# Side-chain replacements in an antibody Fv against a DUF6966 protein

The target, a DUF6966 domain-containing protein from the Telluria group: MQENVQTVLLEMASLLRAYYDTDWGKAYEKLANYIVVSPDETARRILASYGGMGSINDVVLTSAGRPLIEENNRFDLLRSQLKRLCLNSLNGPSIS

The starting Fv, heavy and light variable domains: VH: EVQLQQSGPELVKPGASVKVSCKASGYTSSSLQVYWVKQSHGKSLEWIGYINLSSGSTSYNQKFKGKATLTVDKSSSTAFMHLNSLTSEDSAVYYCARKFLEDLISYEYWGQGTSVTVSS VL: DIVLTQSPASLAVSLGQRATISCKASQSLESDGTSELNWYQQKPGQPPKLLIYAASFLASAIPARFSGSGSGTDFTLNIHPVQEEDAATYYCQQSLRRPYTFGGGTKLEIK

Modelled complex:
Amino acid sequence: MQENVQTVLLEMASLLRAYYDTDWGKAYEKLANYIVVSPDETARRILASYGGMGSINDVVLTSAGRPLIEENNRFDLLRSQLKRLCLNSLNGPSIS
Amino acid sequence: EVQLQQSGPELVKPGASVKVSCKASGYTSSSLQVYWVKQSHGKSLEWIGYINLSSGSTSYNQKFKGKATLTVDKSSSTAFMHLNSLTSEDSAVYYCARKFLEDLISYEYWGQGTSVTVSS
Amino acid sequence: DIVLTQSPASLAVSLGQRATISCKASQSLESDGTSELNWYQQKPGQPPKLLIYAASFLASAIPARFSGSGSGTDFTLNIHPVQEEDAATYYCQQSLRRPYTFGGGTKLEIK
Repeated sequence: MQENVQTVLLEMASLLRAYYDTDWGKAYEKLANYIVVSPDETARRILASYGGMGSINDVVLTSAGRPLIEENNRFDLLRSQLKRLCLNSLNGPSIS
Repeated sequence: EVQLQQSGPELVKPGASVKVSCKASGYTSSSLQVYWVKQSHGKSLEWIGYINLSSGSTSYNQKFKGKATLTVDKSSSTAFMHLNSLTSEDSAVYYCARKFLEDLISYEYWGQGTSVTVSS
Repeated sequence: DIVLTQSPASLAVSLGQRATISCKASQSLESDGTSELNWYQQKPGQPPKLLIYAASFLASAIPARFSGSGSGTDFTLNIHPVQEEDAATYYCQQSLRRPYTFGGGTKLEIK
């Protein structure tokens, strides 16, 4: 499951660098590297970026001040998928 | 250490306008969203809206459309909230808030609040 | 708008005991496997501070004596053991659907 999380993080990082913020994109690239090495700690840090106001949930991708339709639709799907994957990683394995 | 510093208290007459500022200080990597919250005396909190510092894009609570206008000065990393046509119902403490990502840790910071008092 | 109803409005708890605060939402807050319900602490003269996000996850640097539970529409904040510095007003807040909304608050006093 770390491979799926890593792939999603890298695509989100690419969209963030291109259409939102370079530093957020770099942060998500770092998370993509860390998810392979420390999956549970990294999953918690990813989920923290969804918490409260000003979270990843409020990101709108733009170009020249204009919101992008297809890129935001794709980002919305990735954002939902990432959250579910991280939750499954932390909650699912404890069922034995 | 990151701090959000807001402009000082405002005492104004009905019908006037005020401009509340919110400036990040200290070392930070990035934060592109600034949120504004109203707290009337002895009451709960109301979300006003946000502004993206990079794109200038805004989202408002419908209740505050026409009352509040959010702007940003990127060169100084300062966000502004303009309140117009003030009435006694606008008397409140107004907070700004930002979320930062720093070394893979997410932090939420709030300004100290700006008291606005509308008095006839 | 999603209405959040907190109870009790105030409570007094002895040092070292358990404080329990309830929040009920007018609609389910479920999204992608979590409920989008946050808890904030506010002391007089200070801004709110995020304690709990996604109903049950501790925010950075928040002590483990704070815990959140619940899902859907019914949520609980627990503080155990209560300490002197926990005297504050606590707000639940939903971040599922704009406009984001807050509960009416619960004032915690130490006996």

The site comprised helical target residues, including Trp24, Leu47, Asp58 and Lys83, and a loop from Gly51 to Ser55. Numbering runs sequentially along each chain, not by an antibody scheme. All structures and binding effects here came from computation, not experiment.

## The heavy-chain loops and target Trp24 and Asp58

In round 1, heavy-chain Ser31Leu + Leu32Gln gave a predicted gain and became the running best. Leu31 packed against target Trp24, which serine had only grazed, while Gln32 kept the contact with target Asp21 but left Tyr20. Leucine suits an aromatic neighbour and glutamine an acidic one, so either could have helped.

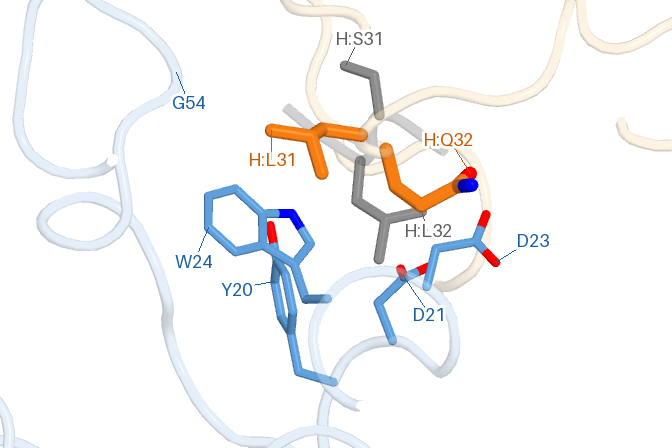
Heavy-chain Ser31Leu + Leu32Gln near target Tyr20, Asp21 and Trp24, with old side chains gray, new ones orange and target residues blue. The close-ups each come from a single predicted structure, whose polar contacts are dashed; the text goes by what most predictions agree on, which may be fewer bonds.

Round 2, heavy-chain Gln33Leu + Lys99Leu with light-chain Arg98Tyr, brought a large predicted loss. Position 33 lost hydrogen bonds to target Tyr20 and the Asp58 backbone, and position 99 lost its bond to the target Gly51 backbone. Tyr98 made a hydrogen bond to target Asp58 in place of a salt bridge. Leucine's side chain cannot satisfy polar partners, which may explain part of the cost.

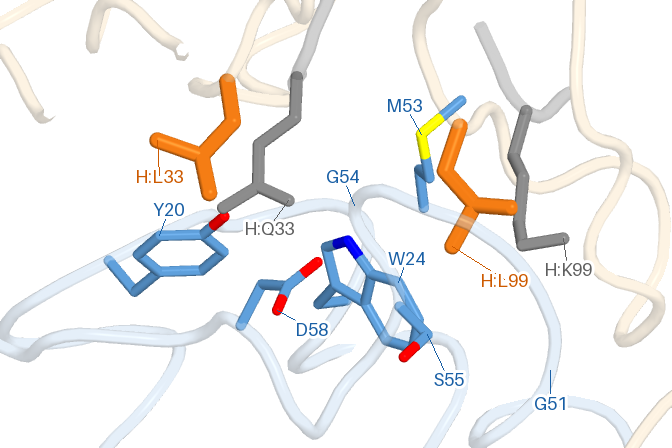
Heavy-chain Lys99Leu + Gln33Leu with target Tyr20, Gly51 and Asp58.

## CDR-L1, CDR-H2 and their neighbours

Light-chain Ser31Arg outperformed the running best in silico in round 3 and was carried forward. Both residues bonded to target Lys83 through their backbone. Heavy-chain Ile105 picked up packing on target Arg45, but the contacts offered no direct explanation for the gain.

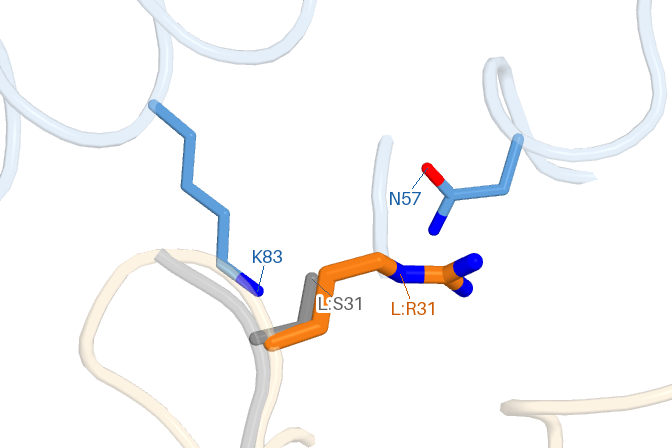
Light-chain Ser31Arg beside target Asn57 and Lys83.

Round 4 paired heavy-chain Glu108Asp with light-chain Thr34Asp and produced a poorer predicted binder. Asp34 traded threonine's hydrogen bond and packing on target Lys83 for a salt bridge. Asp108, one carbon shorter than glutamate, lost the hydrogen bond to the target Met53 backbone. The new charge pair apparently did not cover the losses.

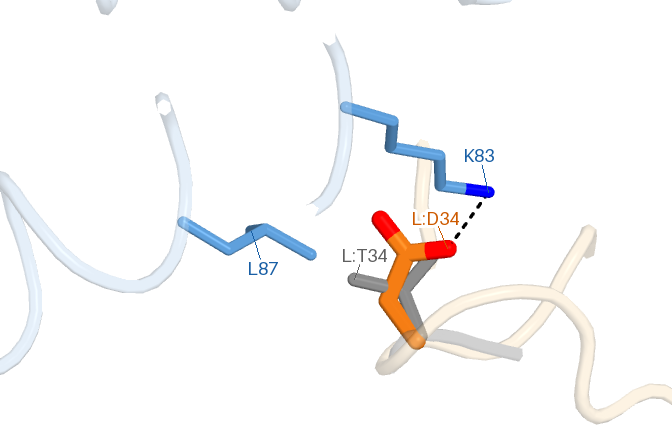
Light-chain Thr34Asp with target Lys83 and Leu87.

Heavy-chain Ser55Thr left predicted binding about level in round 5 and was not kept. Serine had no lasting target contact and threonine only brushed target Thr62, so the extra methyl had little to act on.

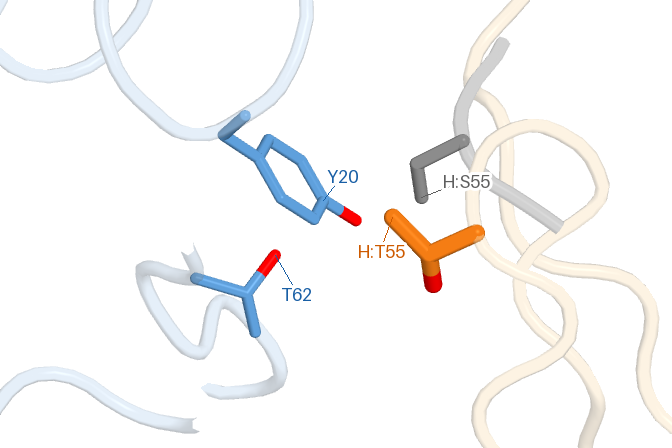
Heavy-chain Ser55Thr near target Tyr20 and Thr62.

## Around target Met53 and Asp58

In round 6, heavy-chain Tyr35Lys with light-chain Arg31Lys underperformed in silico. Lys35 formed a salt bridge with target Asp58 but gave up tyrosine's packing on target Gly54 and its bond to the Met53 backbone. Lys31 kept the backbone bond to target Lys83. Placing a charge against methionine may have been costly, though the two replacements were not separated.

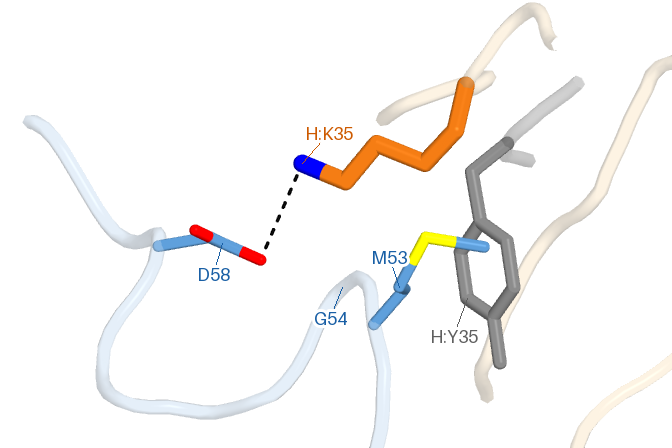
Heavy-chain Tyr35Lys with target Met53, Gly54 and Asp58.

Heavy-chain Tyr35Ser + Tyr50Trp made a better predicted binder in round 7 and became the running best. Ser35 still touched target Met53 and Trp50 packed on target Asp58, but both tyrosines' hydrogen bonds disappeared, as did light-chain Arg98's salt bridge. Light-chain Leu50 gained contact with target Gly52. A smaller residue at 35 may have let the target loop settle differently.

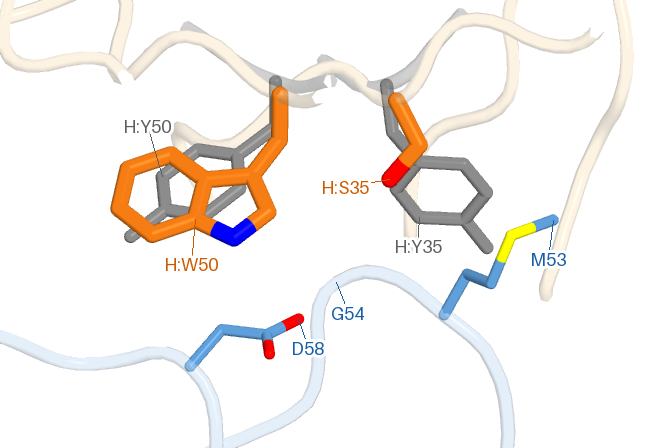
Heavy-chain Tyr35Ser + Tyr50Trp beside target Met53, Gly54 and Asp58.

## Across both chains

Round 8 combined heavy-chain Gln33Pro + Ser106Glu with light-chain Arg31Tyr, for a large predicted loss. Pro33 touched target Tyr20 instead of Gly54 and Asp58, and Tyr31 retained the backbone bond to target Lys83. Glu106 pressed against target Trp24 and Ser49, where serine had only skimmed Ala48 and Ser49. A carboxylate crowded into that uncharged spot was one plausible cause.

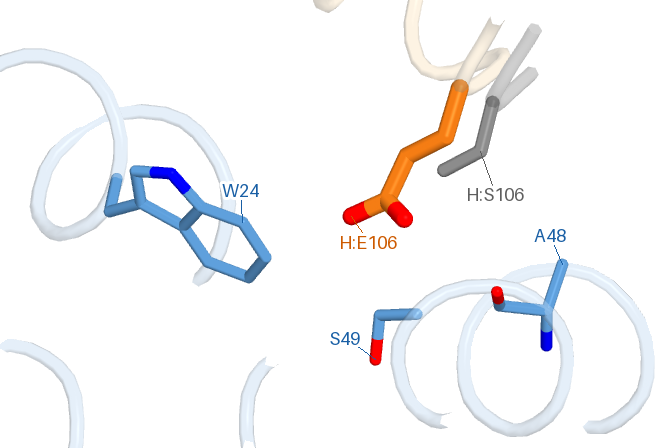
Heavy-chain Ser106Glu with target Trp24, Ala48 and Ser49.

Light-chain Asp32Glu + Tyr100Arg underperformed badly in silico in round 9. Glu32 held on to target Ser80 but lost aspartate's salt bridge to Arg84 and packing on Lys83. Arg100 made a salt bridge to target Asp58, replacing tyrosine's hydrogen bond and packing. Shape seemed to matter as well as charge.

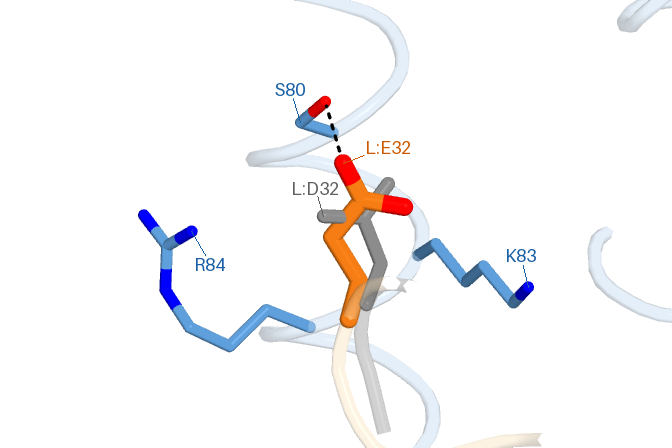
Light-chain Asp32Glu with target Ser80, Lys83 and Arg84.

In round 10, heavy-chain Ser35Asp + Leu104Ile with light-chain Asn38Pro yielded a much poorer predicted binder. Asp35 put a negative charge close to target Asp58. Ile104 kept target Lys30 and Tyr34, exchanging Ala27 for Leu31 and Arg45. Pro38, like asparagine, hardly reached target Gly52, but proline can distort a strand. Repulsion and backbone strain were both possible.

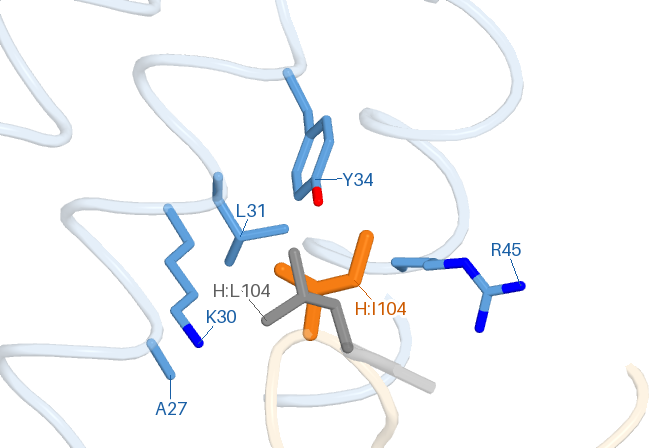
Heavy-chain Leu104Ile among target Ala27, Lys30, Leu31, Tyr34 and Arg45.

## The target Leu47 to Gly51 patch

Heavy-chain Lys99Arg with light-chain Arg31Ile + Tyr53Ile gave a predicted loss in round 11. Arg99 kept the bond to the target Gly51 backbone and added one to Ala48. Ile53 retained tyrosine's contacts with target Leu47, Ala48 and Gly51 and added Tyr50, while Ile31 lost the bond to target Lys83. With so much retained, the contacts did not clearly explain the result.

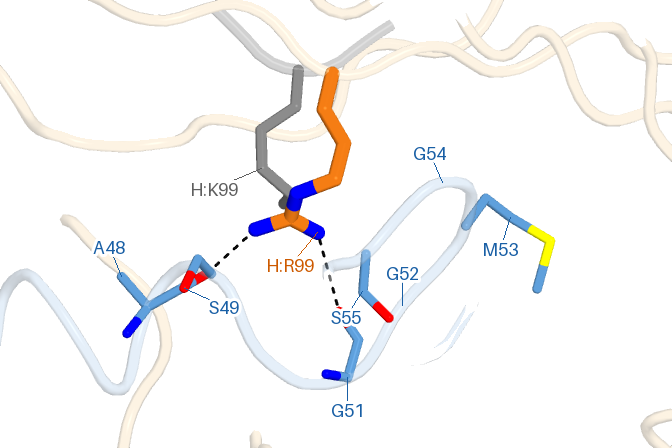
Heavy-chain Lys99Arg with target Ala48, Gly51, Met53, Gly54 and Ser55.

Round 12 tested light-chain Tyr53Asn alone, and the predicted loss was large. Asparagine hydrogen-bonded to the target Ala48 backbone and still touched Gly51, but no longer reached Leu47. This nonpolar patch probably favored the broad cover of a tyrosine ring over a small amide.

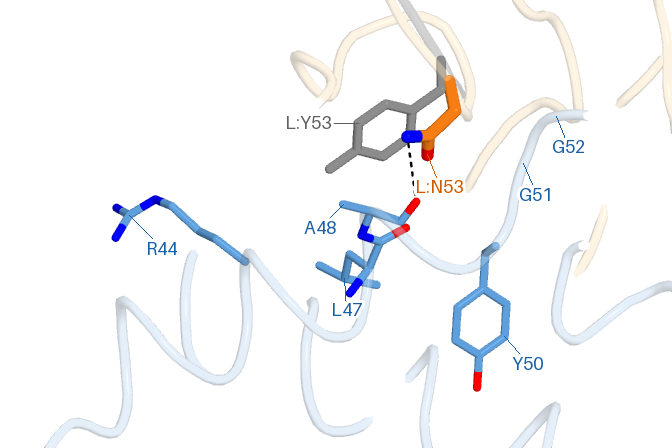
Light-chain Tyr53Asn with target Leu47, Ala48 and Gly51.

Light-chain Gly33Tyr + Tyr53His underperformed in silico in round 13. Tyr33 packed on target Arg84, whereas glycine had only grazed Leu87. His53 kept target Leu47 and Gly51 but lost Ala48. The smaller, more polar ring may have covered the patch less well, or the loop may have needed glycine's flexibility.

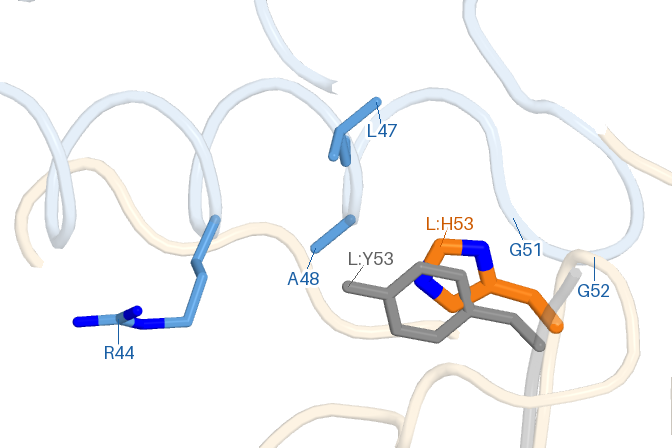
Light-chain Tyr53His with target Leu47, Ala48 and Gly51.

## CDR-H3 and the adjoining heavy-chain loops

Round 14, heavy-chain Leu101Tyr + Glu108Asp, was a poorer predicted binder. Tyr101 packed on target Ala27, which leucine had scarcely reached, while Asp108 again failed to bond to the target Met53 backbone. That missing bond was a suspect shared with round 4.

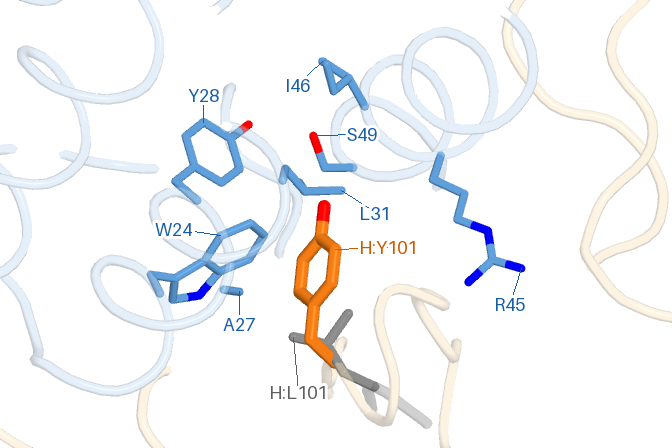
Heavy-chain Leu101Tyr near target Trp24, Ala27 and Leu31.

Heavy-chain Glu108Ser on its own caused a predicted loss in round 15. Serine made no stable target contact, and a new salt bridge from heavy-chain Asp103 to target Lys30 did not compensate. Together with the aspartate variants, this suggested that glutamate's length was needed to reach the target Met53 backbone.

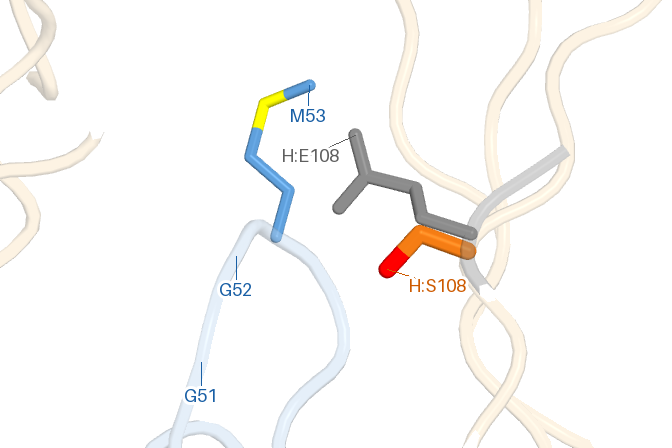
Heavy-chain Glu108Ser near target Gly51, Gly52 and Met53.

In round 16, heavy-chain Gln33Pro + Ser55Thr + Tyr107Lys outperformed the running best in silico and replaced it. Pro33 kept contact with target Gly54 but left Asp58, Thr55 remained peripheral, and neither residue at 107 had a steady target contact. Nearby, heavy-chain Gln32 gained backbone hydrogen bonds to target Asp21 and Trp24, and heavy-chain Leu31 packed on target Asp23. Proline may have shaped CDR-H1 favorably, but its presence in round 8 showed that it guaranteed nothing.

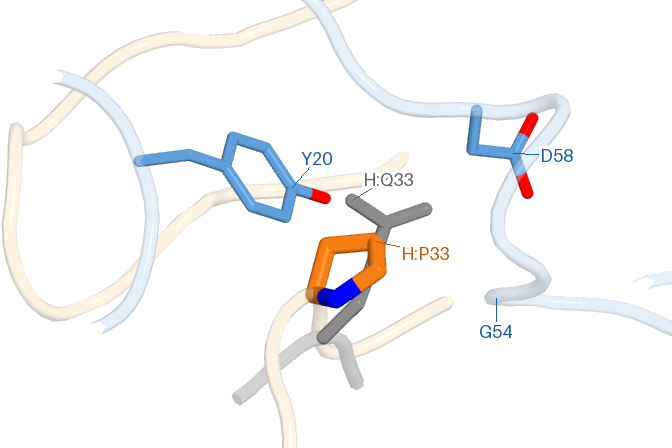
Heavy-chain Gln33Pro with target Tyr20, Gly54 and Asp58.

Heavy-chain Trp50Tyr made no clear predicted difference in round 17, so tryptophan stayed. Tyrosine still packed on target Asp58 and exchanged contact with Val60 for a hydrogen bond to the Asp58 backbone. Either ring seemed adequate, hinting that round 7 owed more to Ser35.

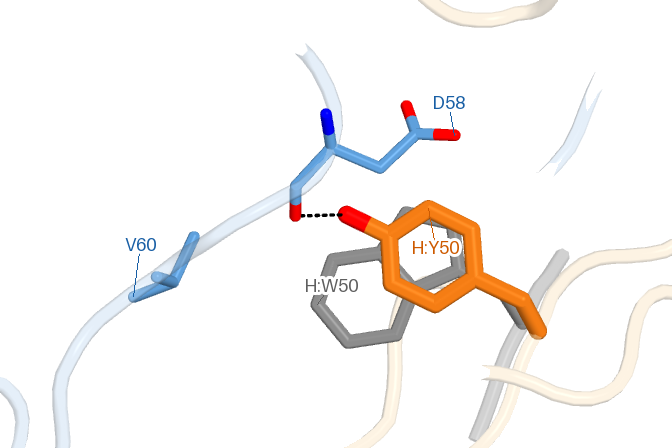
Heavy-chain Trp50Tyr with target Asp58 and Val60.

## The whole interface

The best design overall came from round 16 and showed a large predicted gain over the start, with a confidently modelled interface. It carried heavy-chain Ser31Leu + Leu32Gln + Gln33Pro + Tyr35Ser + Tyr50Trp + Ser55Thr + Tyr107Lys and light-chain Ser31Arg.

Its sequence: VH: EVQLQQSGPELVKPGASVKVSCKASGYTSSLQPVSWVKQSHGKSLEWIGWINLSTGSTSYNQKFKGKATLTVDKSSSTAFMHLNSLTSEDSAVYYCARKFLEDLISKEYWGQGTSVTVSS VL: DIVLTQSPASLAVSLGQRATISCKASQSLERDGTSELNWYQQKPGQPPKLLIYAASFLASAIPARFSGSGSGTDFTLNIHPVQEEDAATYYCQQSLRRPYTFGGGTKLEIK

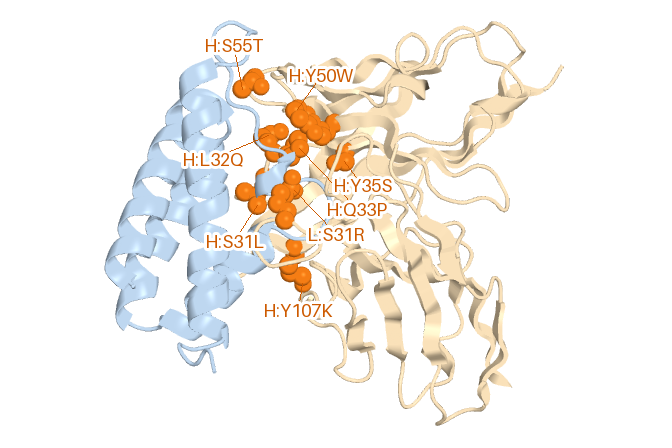
The final complex, with the target pale blue, the binder pale orange and side chains that differ from the start as orange spheres.

The single replacements gave the clearest guidance. The predictions favored light-chain Tyr53 over the target Leu47 patch, heavy-chain Glu108 reaching the target Met53 backbone, and arginine over serine at light-chain 31. Heavy-chain 50 accepted either tryptophan or tyrosine against target Asp58.

On the weaker evidence of combined replacements, the predictions favored heavy-chain Leu31, Gln32 and Pro33 near target Asp21, Trp24 and Gly54. They also favored a small neutral residue at heavy-chain 35 beside target Met53, and heavy-chain Lys99 bonding to target Gly51. In the light chain, they favored keeping Asp32 and Thr34 against target Lys83 and Arg84, and Tyr100 against target Asp58.

They argued against shortening heavy-chain Glu108 or shrinking light-chain Tyr53 and, less certainly, against a charge at heavy-chain 35 or 106. A new salt bridge was not by itself a sign of better predicted binding.